The starting design was a 112-residue nanobody modelled against Csm2, a CRISPR system protein from Pseudomonadota. Nothing was measured in the lab: the structures were computed, and each effect was judged from the predicted interface.

Target sequence: MSYSNTNTSSSPVEWTVTLKLDPPLAGDLFSTQAERAARKCRSSKTENKSTQIRRFYDELVLWHEQVKTAPDPKAKFREIEPYLQMLRAKAAYARARKLIDENFRVLVNALLDGIKDPASLENGKLFFEAFLGFRKFLEMNEK

Starting nanobody, numbered sequentially rather than by an antibody scheme: EVQLVESGGGLVQAGGSLRLSCVASGISLKNGILAWYRQPPGNERDWVATIVRDMTFYADSVKGRFTVSRDNAKNTLYLQMNSLEPEDTATYYCWDVRHVIWGQGTLVTVSS

The predicted pose of the binder on its target:
Amino acid sequence: MSYSNTNTSSSPVEWTVTLKLDPPLAGDLFSTQAERAARKCRSSKTENKSTQIRRFYDELVLWHEQVKTAPDPKAKFREIEPYLQMLRAKAAYARARKLIDENFRVLVNALLDGIKDPASLENGKLFFEAFLGFRKFLEMNEK
Amino acid sequence: EVQLVESGGGLVQAGGSLRLSCVASGISLKNGILAWYRQPPGNERDWVATIVRDMTFYADSVKGRFTVSRDNAKNTLYLQMNSLEPEDTATYYCWDVRHVIWGQGTLVTVSS
């Protein structure tokens, strides 16, 4: 087997994250954890631009609203879950095009791993909102 | 312009209580993700408490002693601090995750 050394010289992903979005929630889920994620997923010149990050948030909000307003939220969640999970593929595509970095791809997967029902979907949306707020704060207050 | 103005700090003996207020203008605190942070003298800012919807969360160091609450009609966030300890001495700041700057804060000094 040949190594070719083309892409094997890249640093391995150092950051791992698990988001527990079902109760009981960690006390710092919407504070320290969200801020740490924002620091890992800062914009660069070409990656993690706000428009790219917001596309994932907007889709999460779309699915949350459909589930929240449904007469039977659990049944609706089961119906939309395959489409929600497509965000994994969208993240992989955006990563391959270098529109997002590996840390944000990891975060999207951790978020989706934590979403299992209507309640965790809502908590995932709240986490993403806190994450966006901390990203904006860092952008405005740190270079 | 968004402003968050903290008040209610002061000097208190250990075991005492204080209630801090944070009045917001330029932003509605309804449906926000709101928090209290504190900065002890010579140290970095630490997270204290968060309120989002009907959920409240506390740092381990303040659990059972502090209570965060919100009054949407007054656009005000509160922190009730009971059983105060000298380690609670800090400048306290309120925070909405949409807010990009810290305000002046309110100083709490807990003496033995």
């Amino acid at each position: 087997m040949s190594y070719s050394n083309t892409n094997t010289s890249s640093s391995p992903v150092e950051w791992t994250v698990t988001l527990k979005l079902d109760p009981p929630l960690a006390g710092d889920l919407f504070s320290t954890q969200a801020e740490r994620a924002a620091r890992k997923c800062r914009s660069s010149k070409t990656e993690n631009k706000s428009t790219q990050i917001r596309r994932f948030y907007d889709e999460l909000v779309l699915w949350h609203e459909q589930v929240k307003t449904a007469p039977d939220p659990k049944a609706k969640f089961r119906e939309i879950e395959p489409y929600l999970q497509m965000l994994r593929a969208k993240a992989a595509y955006a990563r391959a095009r270098k529109l997002i970095d590996e840390n944000f791809r990891v975060l999207v997967n951790a978020l989706l791993d934590g979403i299992k029902d209507p309640a965790s979907l809502e908590n995932g949306k709240l986490f993403f909102e806190a994450f966006l707020g901390f990203r904006k704060f860092l952008e405005m207050n740190e270079k | 312009e968004v402003q968050l103005v903290e008040s209610g700090g002061g000097l208190v003996q250990a075991g005492g209580s204080l209630r801090l207020s944070c009045v917001a203008s330029g932003i509605s605190l309804k449906n926000g993700i709101l928090a209290w942070y504190r900065q002890p003298p010579g140290n970095e800012r630490d997270w204290v408490a968060t309120i989002v919807r009907d959920m409240t969360f506390y740092a381990d160091s303040v659990k059972g002693r502090f209570t965060v609450s919100r009054d949407n009609a007054k656009n005000t966030l509160y922190l009730q601090m009971n059983s105060l300890e000298p380690e609670d001495t800090a400048t306290y700041y309120c925070w909405d995750v949409r807010h990009v700057i810290w305000g002046q804060g309110t100083l709490v000094t807990v003496s033995s």

The nanobody lay across a target loop (L25 to S31) and a helical face running from about E122 to M140. Binder W47, M55 and F57 covered the loop. Binder V52 packed on target F30 and L126, R53 formed a salt bridge with target E122, and I33 rested on target E129 and A130. Farther along, binder W95 and W102 met target F137, while V100 packed on target M140 and made a backbone hydrogen bond to target N141.

All mutations were in the binder. Each trial was built on and compared with the baseline, meaning the best design so far, initially the starting one.

## Trial 1: positions 33, 53, 95 and 97

I33M/R53Y/W95F/V97S greatly reduced predicted binding, and the variant could not be placed reliably on the target. Tyrosine could not replace binder R53's salt bridge to target E122, and phenylalanine offered target F137 a smaller ring than W95 had. Either might have mattered, but the effects of the four mutations could not be separated.

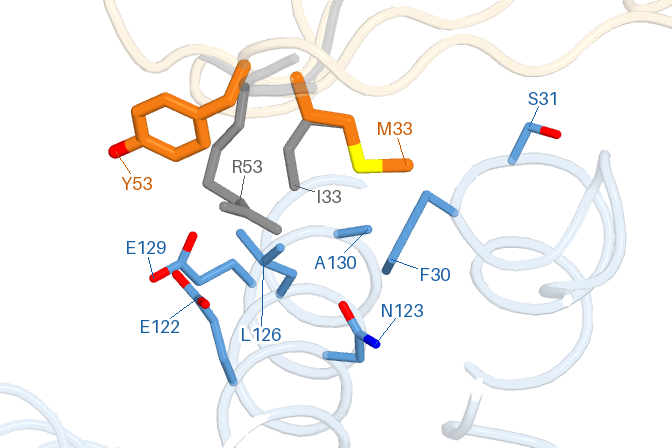
R53Y and I33M laid onto the baseline pose near target E122, L126 and A130, with old side chains gray, new ones orange and target residues blue. Dashes in these pictures mark polar contacts in a single prediction; only those that persist from model to model count as bonds in the text.

## Trial 2: positions 57 and 97

With F57I/V97Y, predicted binding was sharply reduced and no dependable pose emerged. Binder F57 had lain on target L25, G27 and F30, where a flat ring may suit the loop better than a branched chain. Binder V97 had only grazed target E129, A130, G133 and F134, yet tyrosine may have been too large for that space.

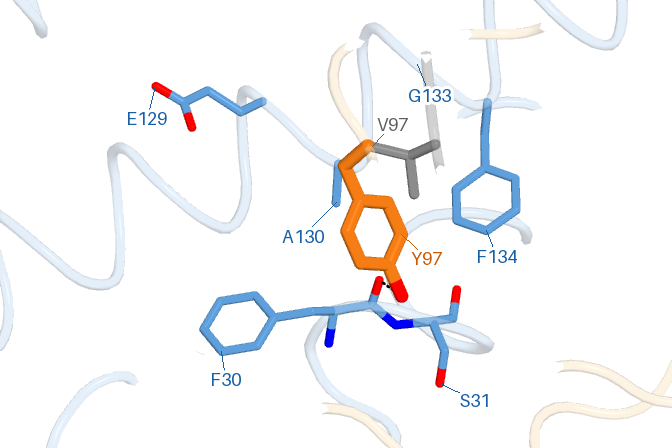
V97Y beside target E129, A130, G133 and F134.

## Trial 3: positions 50 and 97

Predicted binding was reduced by T50I/V97F, again without a trustworthy pose. Binder T50, which brushed target S31, lost its hydroxyl and gained bulk. Position 97 received another aromatic ring, so crowding against the target helix was a plausible cause, though an unproven one.

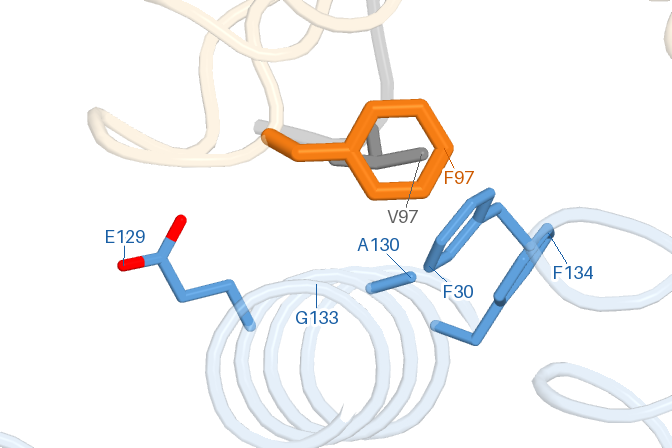
V97F with target F30, A130, G133 and F134.

## Trial 4: positions 57 and 95

F57T/W95V left predicted binding much reduced and the pose uncertain. Binder F57 had covered the target loop, and W95 had packed on target F137. Shrinking both to short, branched side chains probably stripped nonpolar surface from both ends of the interface.

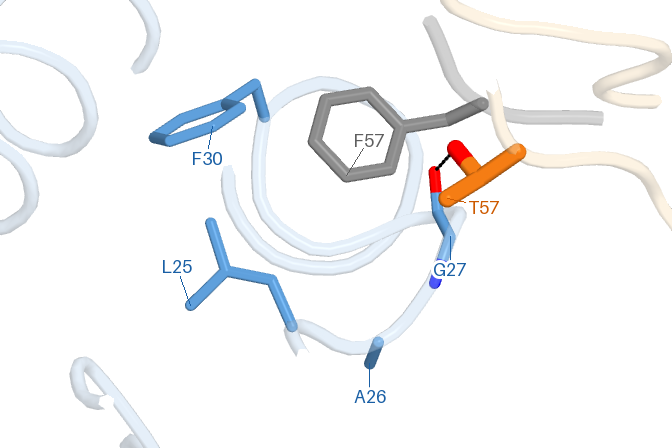
F57T against target L25, A26, G27 and F30.

## Trial 5: positions 33 and 100

I33M/V100P improved predicted binding and became the baseline. Binder M33 packed on target F30, L126 and A130, where isoleucine had met E129 and A130; the longer, flexible chain appeared to reach the nonpolar patch between loop and helix. Binder P100 gave up valine's contacts with target M140 and N141 and settled on K136 and F137.

Elsewhere, binder W95 added target F134, binder I101 picked up target M140, and binder R53 came near the like-charged target K125. Neither mutation was tested alone.

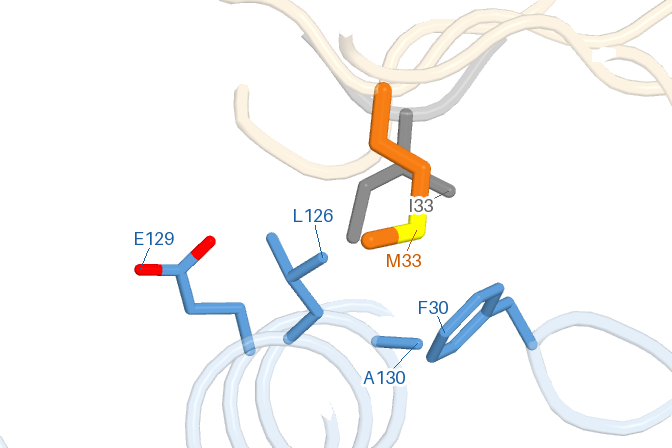
I33M among target F30, L126, E129 and A130.

## Trial 6: positions 33 and 52

For M33Y/V52L, predicted binding was strongly reduced, with no reliable placement. Binder M33 and V52 had both packed on target F30 and L126. Enlarging two side chains that shared this patch may have overfilled it.

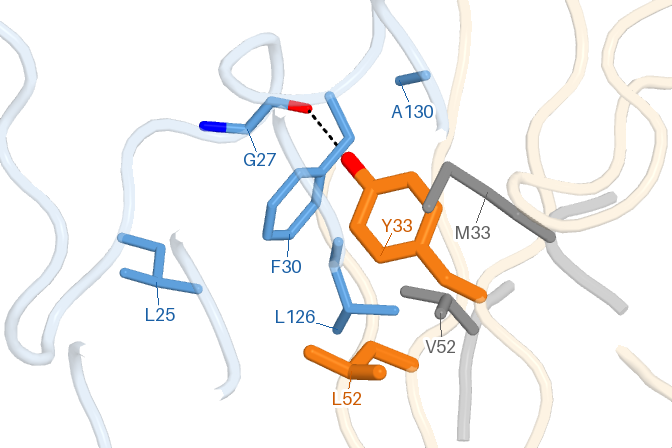
M33Y and V52L around target F30, L126 and A130.

## Trial 7: positions 33, 57, 95 and 97

M33Y/F57N/W95M/V97L greatly reduced predicted binding and left the pose unresolved. The binder lost the rings that had covered the target loop and target F134 and F137, while bulkier residues replaced M33 and V97, both of which had rested on target A130. Lost packing and crowding were each possible.

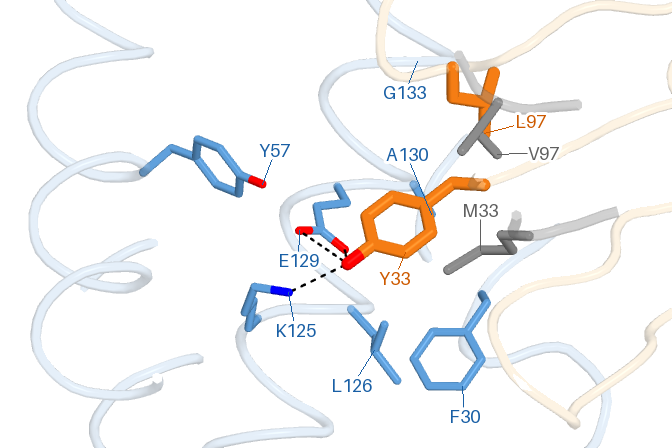
M33Y and V97L near target F30, L126, A130 and G133.

## Trial 8: positions 55 and 95

Under M55R/W95G, predicted binding was heavily reduced, and no convincing complex formed. Binder M55 had by now only skimmed target L25, F30, N123 and L126, whereas W95 had packed on target F134 and F137. Removing the tryptophan looked the larger disturbance, though the added charge could also have contributed.

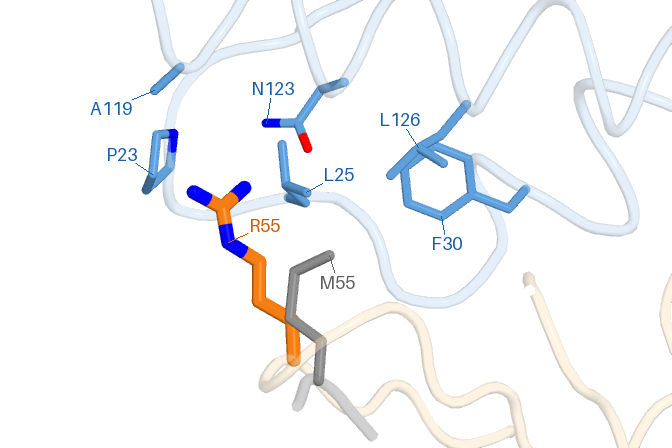
M55R beside target L25, F30, N123 and L126.

## Trial 9: positions 30, 50 and 55

K30R/T50S/M55R left predicted binding essentially unchanged, and the baseline stayed. Binder residue 30 had no consistent target contact as lysine or arginine, S50 brushed target S31 as threonine had, and R55 lightly touched target L25 and N123. Arginine's acceptance at 55 pointed toward W95G as the main problem in trial 8.

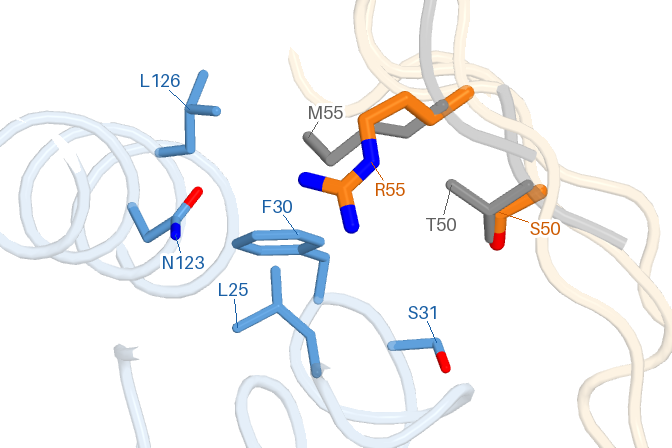
M55R and T50S near target L25, S31 and N123.

## Trial 10: positions 50, 53, 54 and 55

Predicted binding was improved by T50S/R53S/D54E/M55R, and all four were carried forward. Binder S53 only grazed target E122 and L126, giving up arginine's salt bridge but also its likely repulsion from target K125. Binder R55 now hydrogen-bonded to target N123, and binder V97 gained packing on target G133. Binder S50 still brushed target S31, and position 54 stayed out of steady contact.

Since T50S and M55R had appeared in the neutral trial 9, the changes at 53 and 54 may have made the difference, perhaps by letting R55 settle.

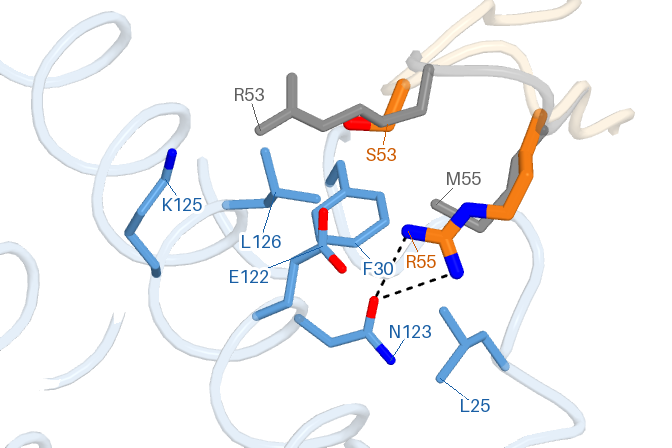
M55R and R53S with target E122, N123, K125 and L126.

## Trial 11: positions 30 and 95

K30R/W95G reduced predicted binding. Binder position 30 again made no lasting contact. Glycine at 95 lost tryptophan's packing on target F134 and F137, and binder I101 slipped off target M140. The likely cost was nonpolar contact removed with nothing to replace it.

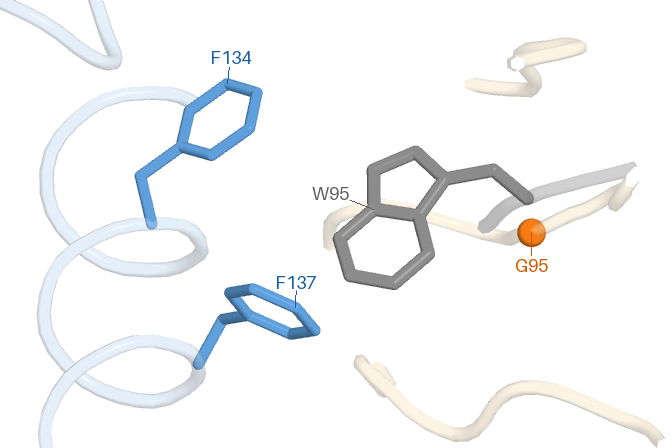
W95G opposite target F134 and F137.

## Trial 12: positions 33, 50, 58 and 100

With M33I/S50E/Y58R/P100I, predicted binding was severely reduced and the placement was unreliable. The binder gave up both residues gained in trial 5: M33 on the patch around target F30, and P100 on target K136 and F137. It also put charges at 50 and 58, which had lightly touched target S31 and G27. No single cause stood out.

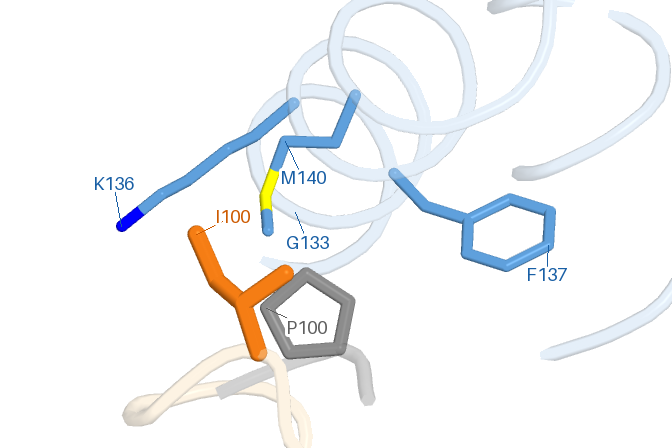
P100I laid onto the baseline pose by target G133, K136, F137 and M140.

## Trial 13: positions 52, 55, 57 and 101

V52A/R55L/F57L/I101V brought a large reduction in predicted binding, with no credible pose. Leucine could not keep binder R55's hydrogen bond to target N123. The other mutations trimmed side chains that had packed on target F30 and L126, the loop, and M140, so several modest losses may have added up.

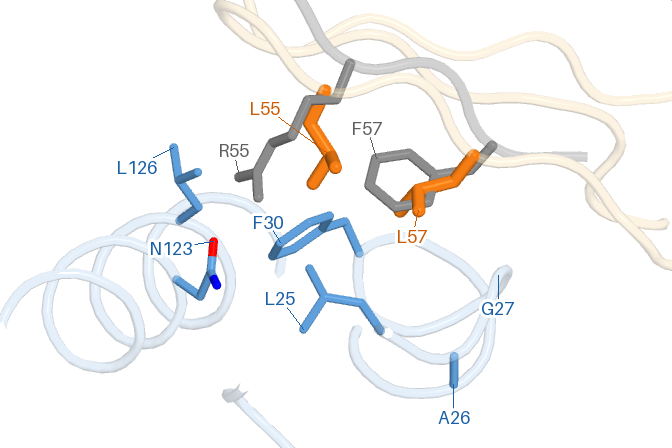
F57L and R55L near target L25, G27, F30 and N123.

## Trial 14: positions 34, 95 and 97

L34H/W95G/V97I greatly improved predicted binding and became the baseline. Binder position 34 made no steady target contact before or after, and G95 again lost tryptophan's packing. This time, however, binder I97 packed on target A130 and F134, where valine had met A130 and G133. Binder Y37 also reached target F134, W47 hydrogen-bonded to target S31, and R98 formed a salt bridge with target E129. Binder V52 lost target L126, and I101 lost target M140.

W95G had featured in the reductions of trials 8 and 11, so its partners seemed decisive. Removing the large ring may have made room for I97 and Y37 to cover target F134, though an indirect effect of H34 could not be excluded.

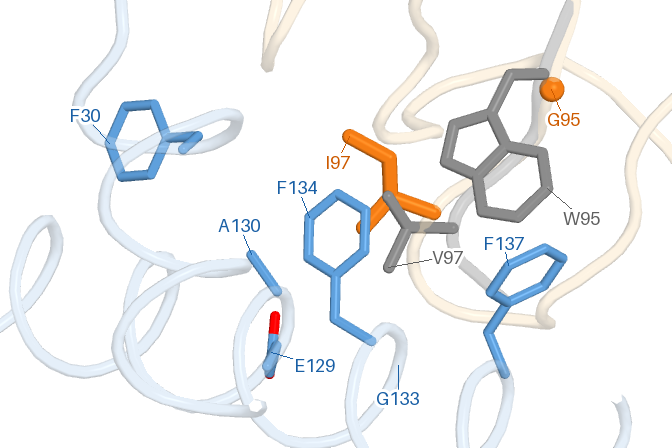
V97I and W95G against target A130, G133, F134 and F137.

## Trial 15: positions 52, 53, 97 and 100

Predicted binding was far reduced with V52A/S53D/I97L/P100G, and the pose was in doubt. Binder V52 had packed on target F30, I97 on target A130 and F134, and P100 on target G133, K136 and F137. Shrinking or reshaping these may have loosened the fit, while glycine probably made CDR3 more flexible. Binder D53 also added an acid near target E122.

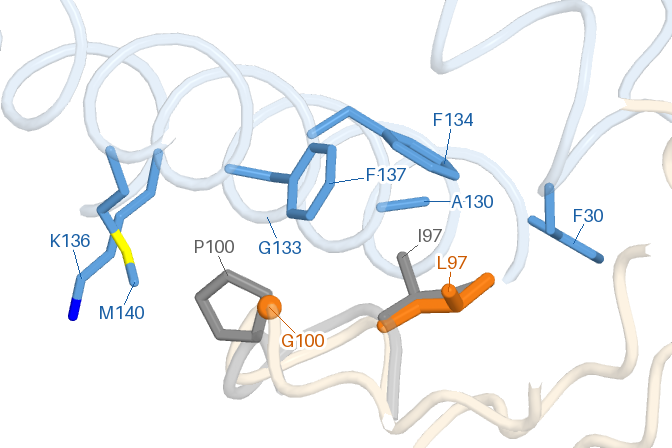
I97L and P100G laid onto the baseline pose near target A130, F134 and F137.

## Trial 16: positions 52, 53, 98 and 100

V52L/S53E/R98W/P100V sharply reduced predicted binding, leaving no secure placement. Tryptophan could not reproduce binder R98's salt bridge to target E129, and valine lacked the rigid ring that P100 had set against the target helix. Extra bulk beside target F30 and an acid at binder position 53 were further possible costs.

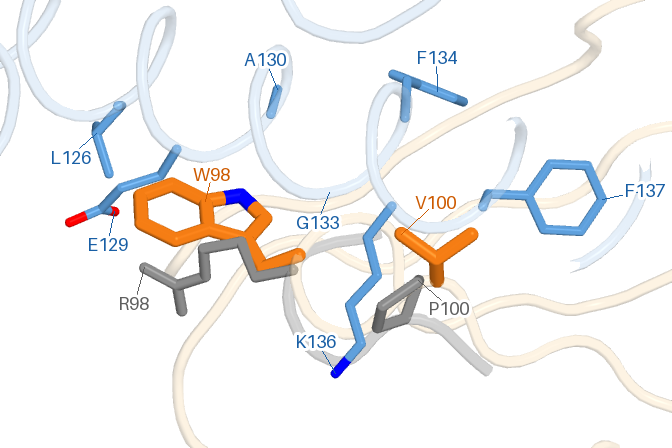
R98W and P100V laid onto the baseline pose by target E129, K136 and F137.

## Trial 17: positions 57, 97 and 98

After F57H/I97V/R98S, predicted binding was much reduced and the model gave no firm pose. The binder presented a more polar ring to target L25 and F30, and lost its salt bridge to target E129. Valine had served at 97 alongside W95, but may have been too short to cover target F134 without it.

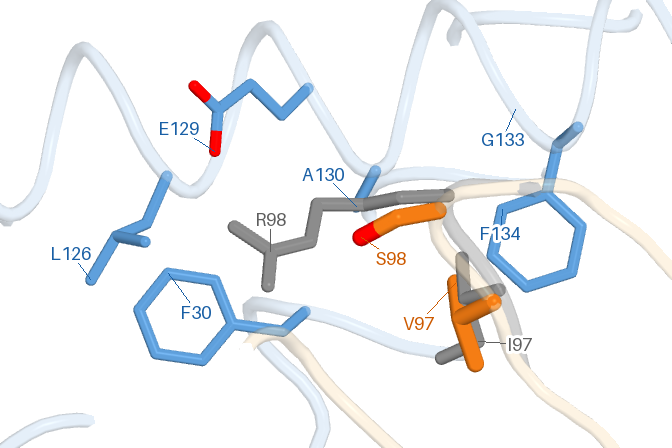
I97V and R98S laid onto the baseline pose near target E129, A130 and F134.

## Trial 18: positions 50, 53, 57 and 98

S50F/S53F/F57W/R98K greatly reduced predicted binding, with no dependable pose. Large rings replaced binder serines that had just touched target S31 and L126, and tryptophan enlarged the ring on the target loop, all suggesting crowding. Lysine kept the charge at binder position 98, though with less reach toward target E129.

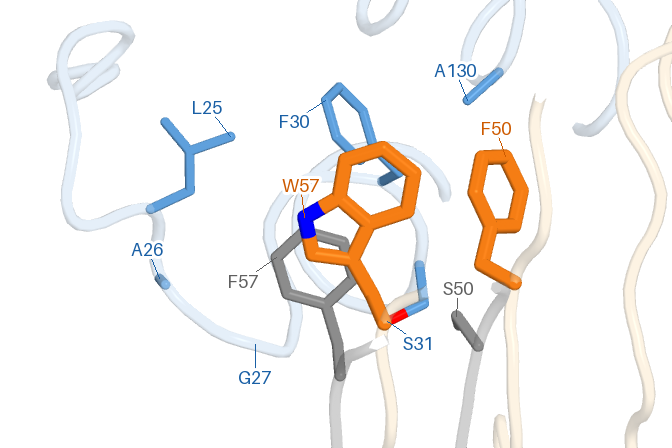
F57W and S50F near target L25, G27, F30 and S31.

## What the target wants

The best design was that of trial 14, carrying I33M/L34H/T50S/R53S/D54E/M55R/W95G/V97I/V100P. Its interface was confidently modelled, and its predicted binding was greatly improved over the start.

Final sequence: EVQLVESGGGLVQAGGSLRLSCVASGISLKNGMHAWYRQPPGNERDWVASIVSERTFYADSVKGRFTVSRDNAKNTLYLQMNSLEPEDTATYYCGDIRHPIWGQGTLVTVSS

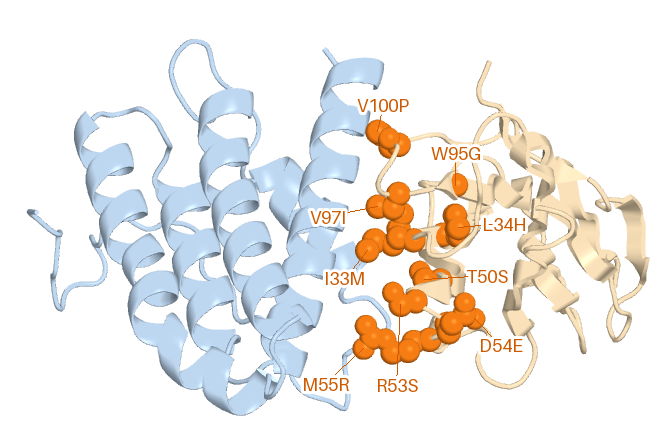
The whole final complex, with the target pale blue, the binder pale orange and side chains that differ from the start as orange spheres.

The predictions favored closely fitted nonpolar side chains on the target loop and helix. Binder F57 and W47 covered the loop, with M33 and V52 meeting at target F30. Binder I97 and Y37 covered target F134, while P100 and W102 packed on target F137. Glycine at binder position 95 was favored only in the company of L34H and V97I.

Polar contacts completed the modelled interface: binder R98 with target E129, R55 with target N123, W47 with target S31, and Y37 with target E35. Small serines suited binder positions 50 and 53, and the starting salt bridge to target E122 was dispensable.

The predictions argued against replacing binder F57, R98 or P100, resizing V52, placing aromatic rings at 33 or 97, and putting bulky or acidic residues at 50 or 53. Those changes were always made in combination with others, so each is a caution rather than an established rule.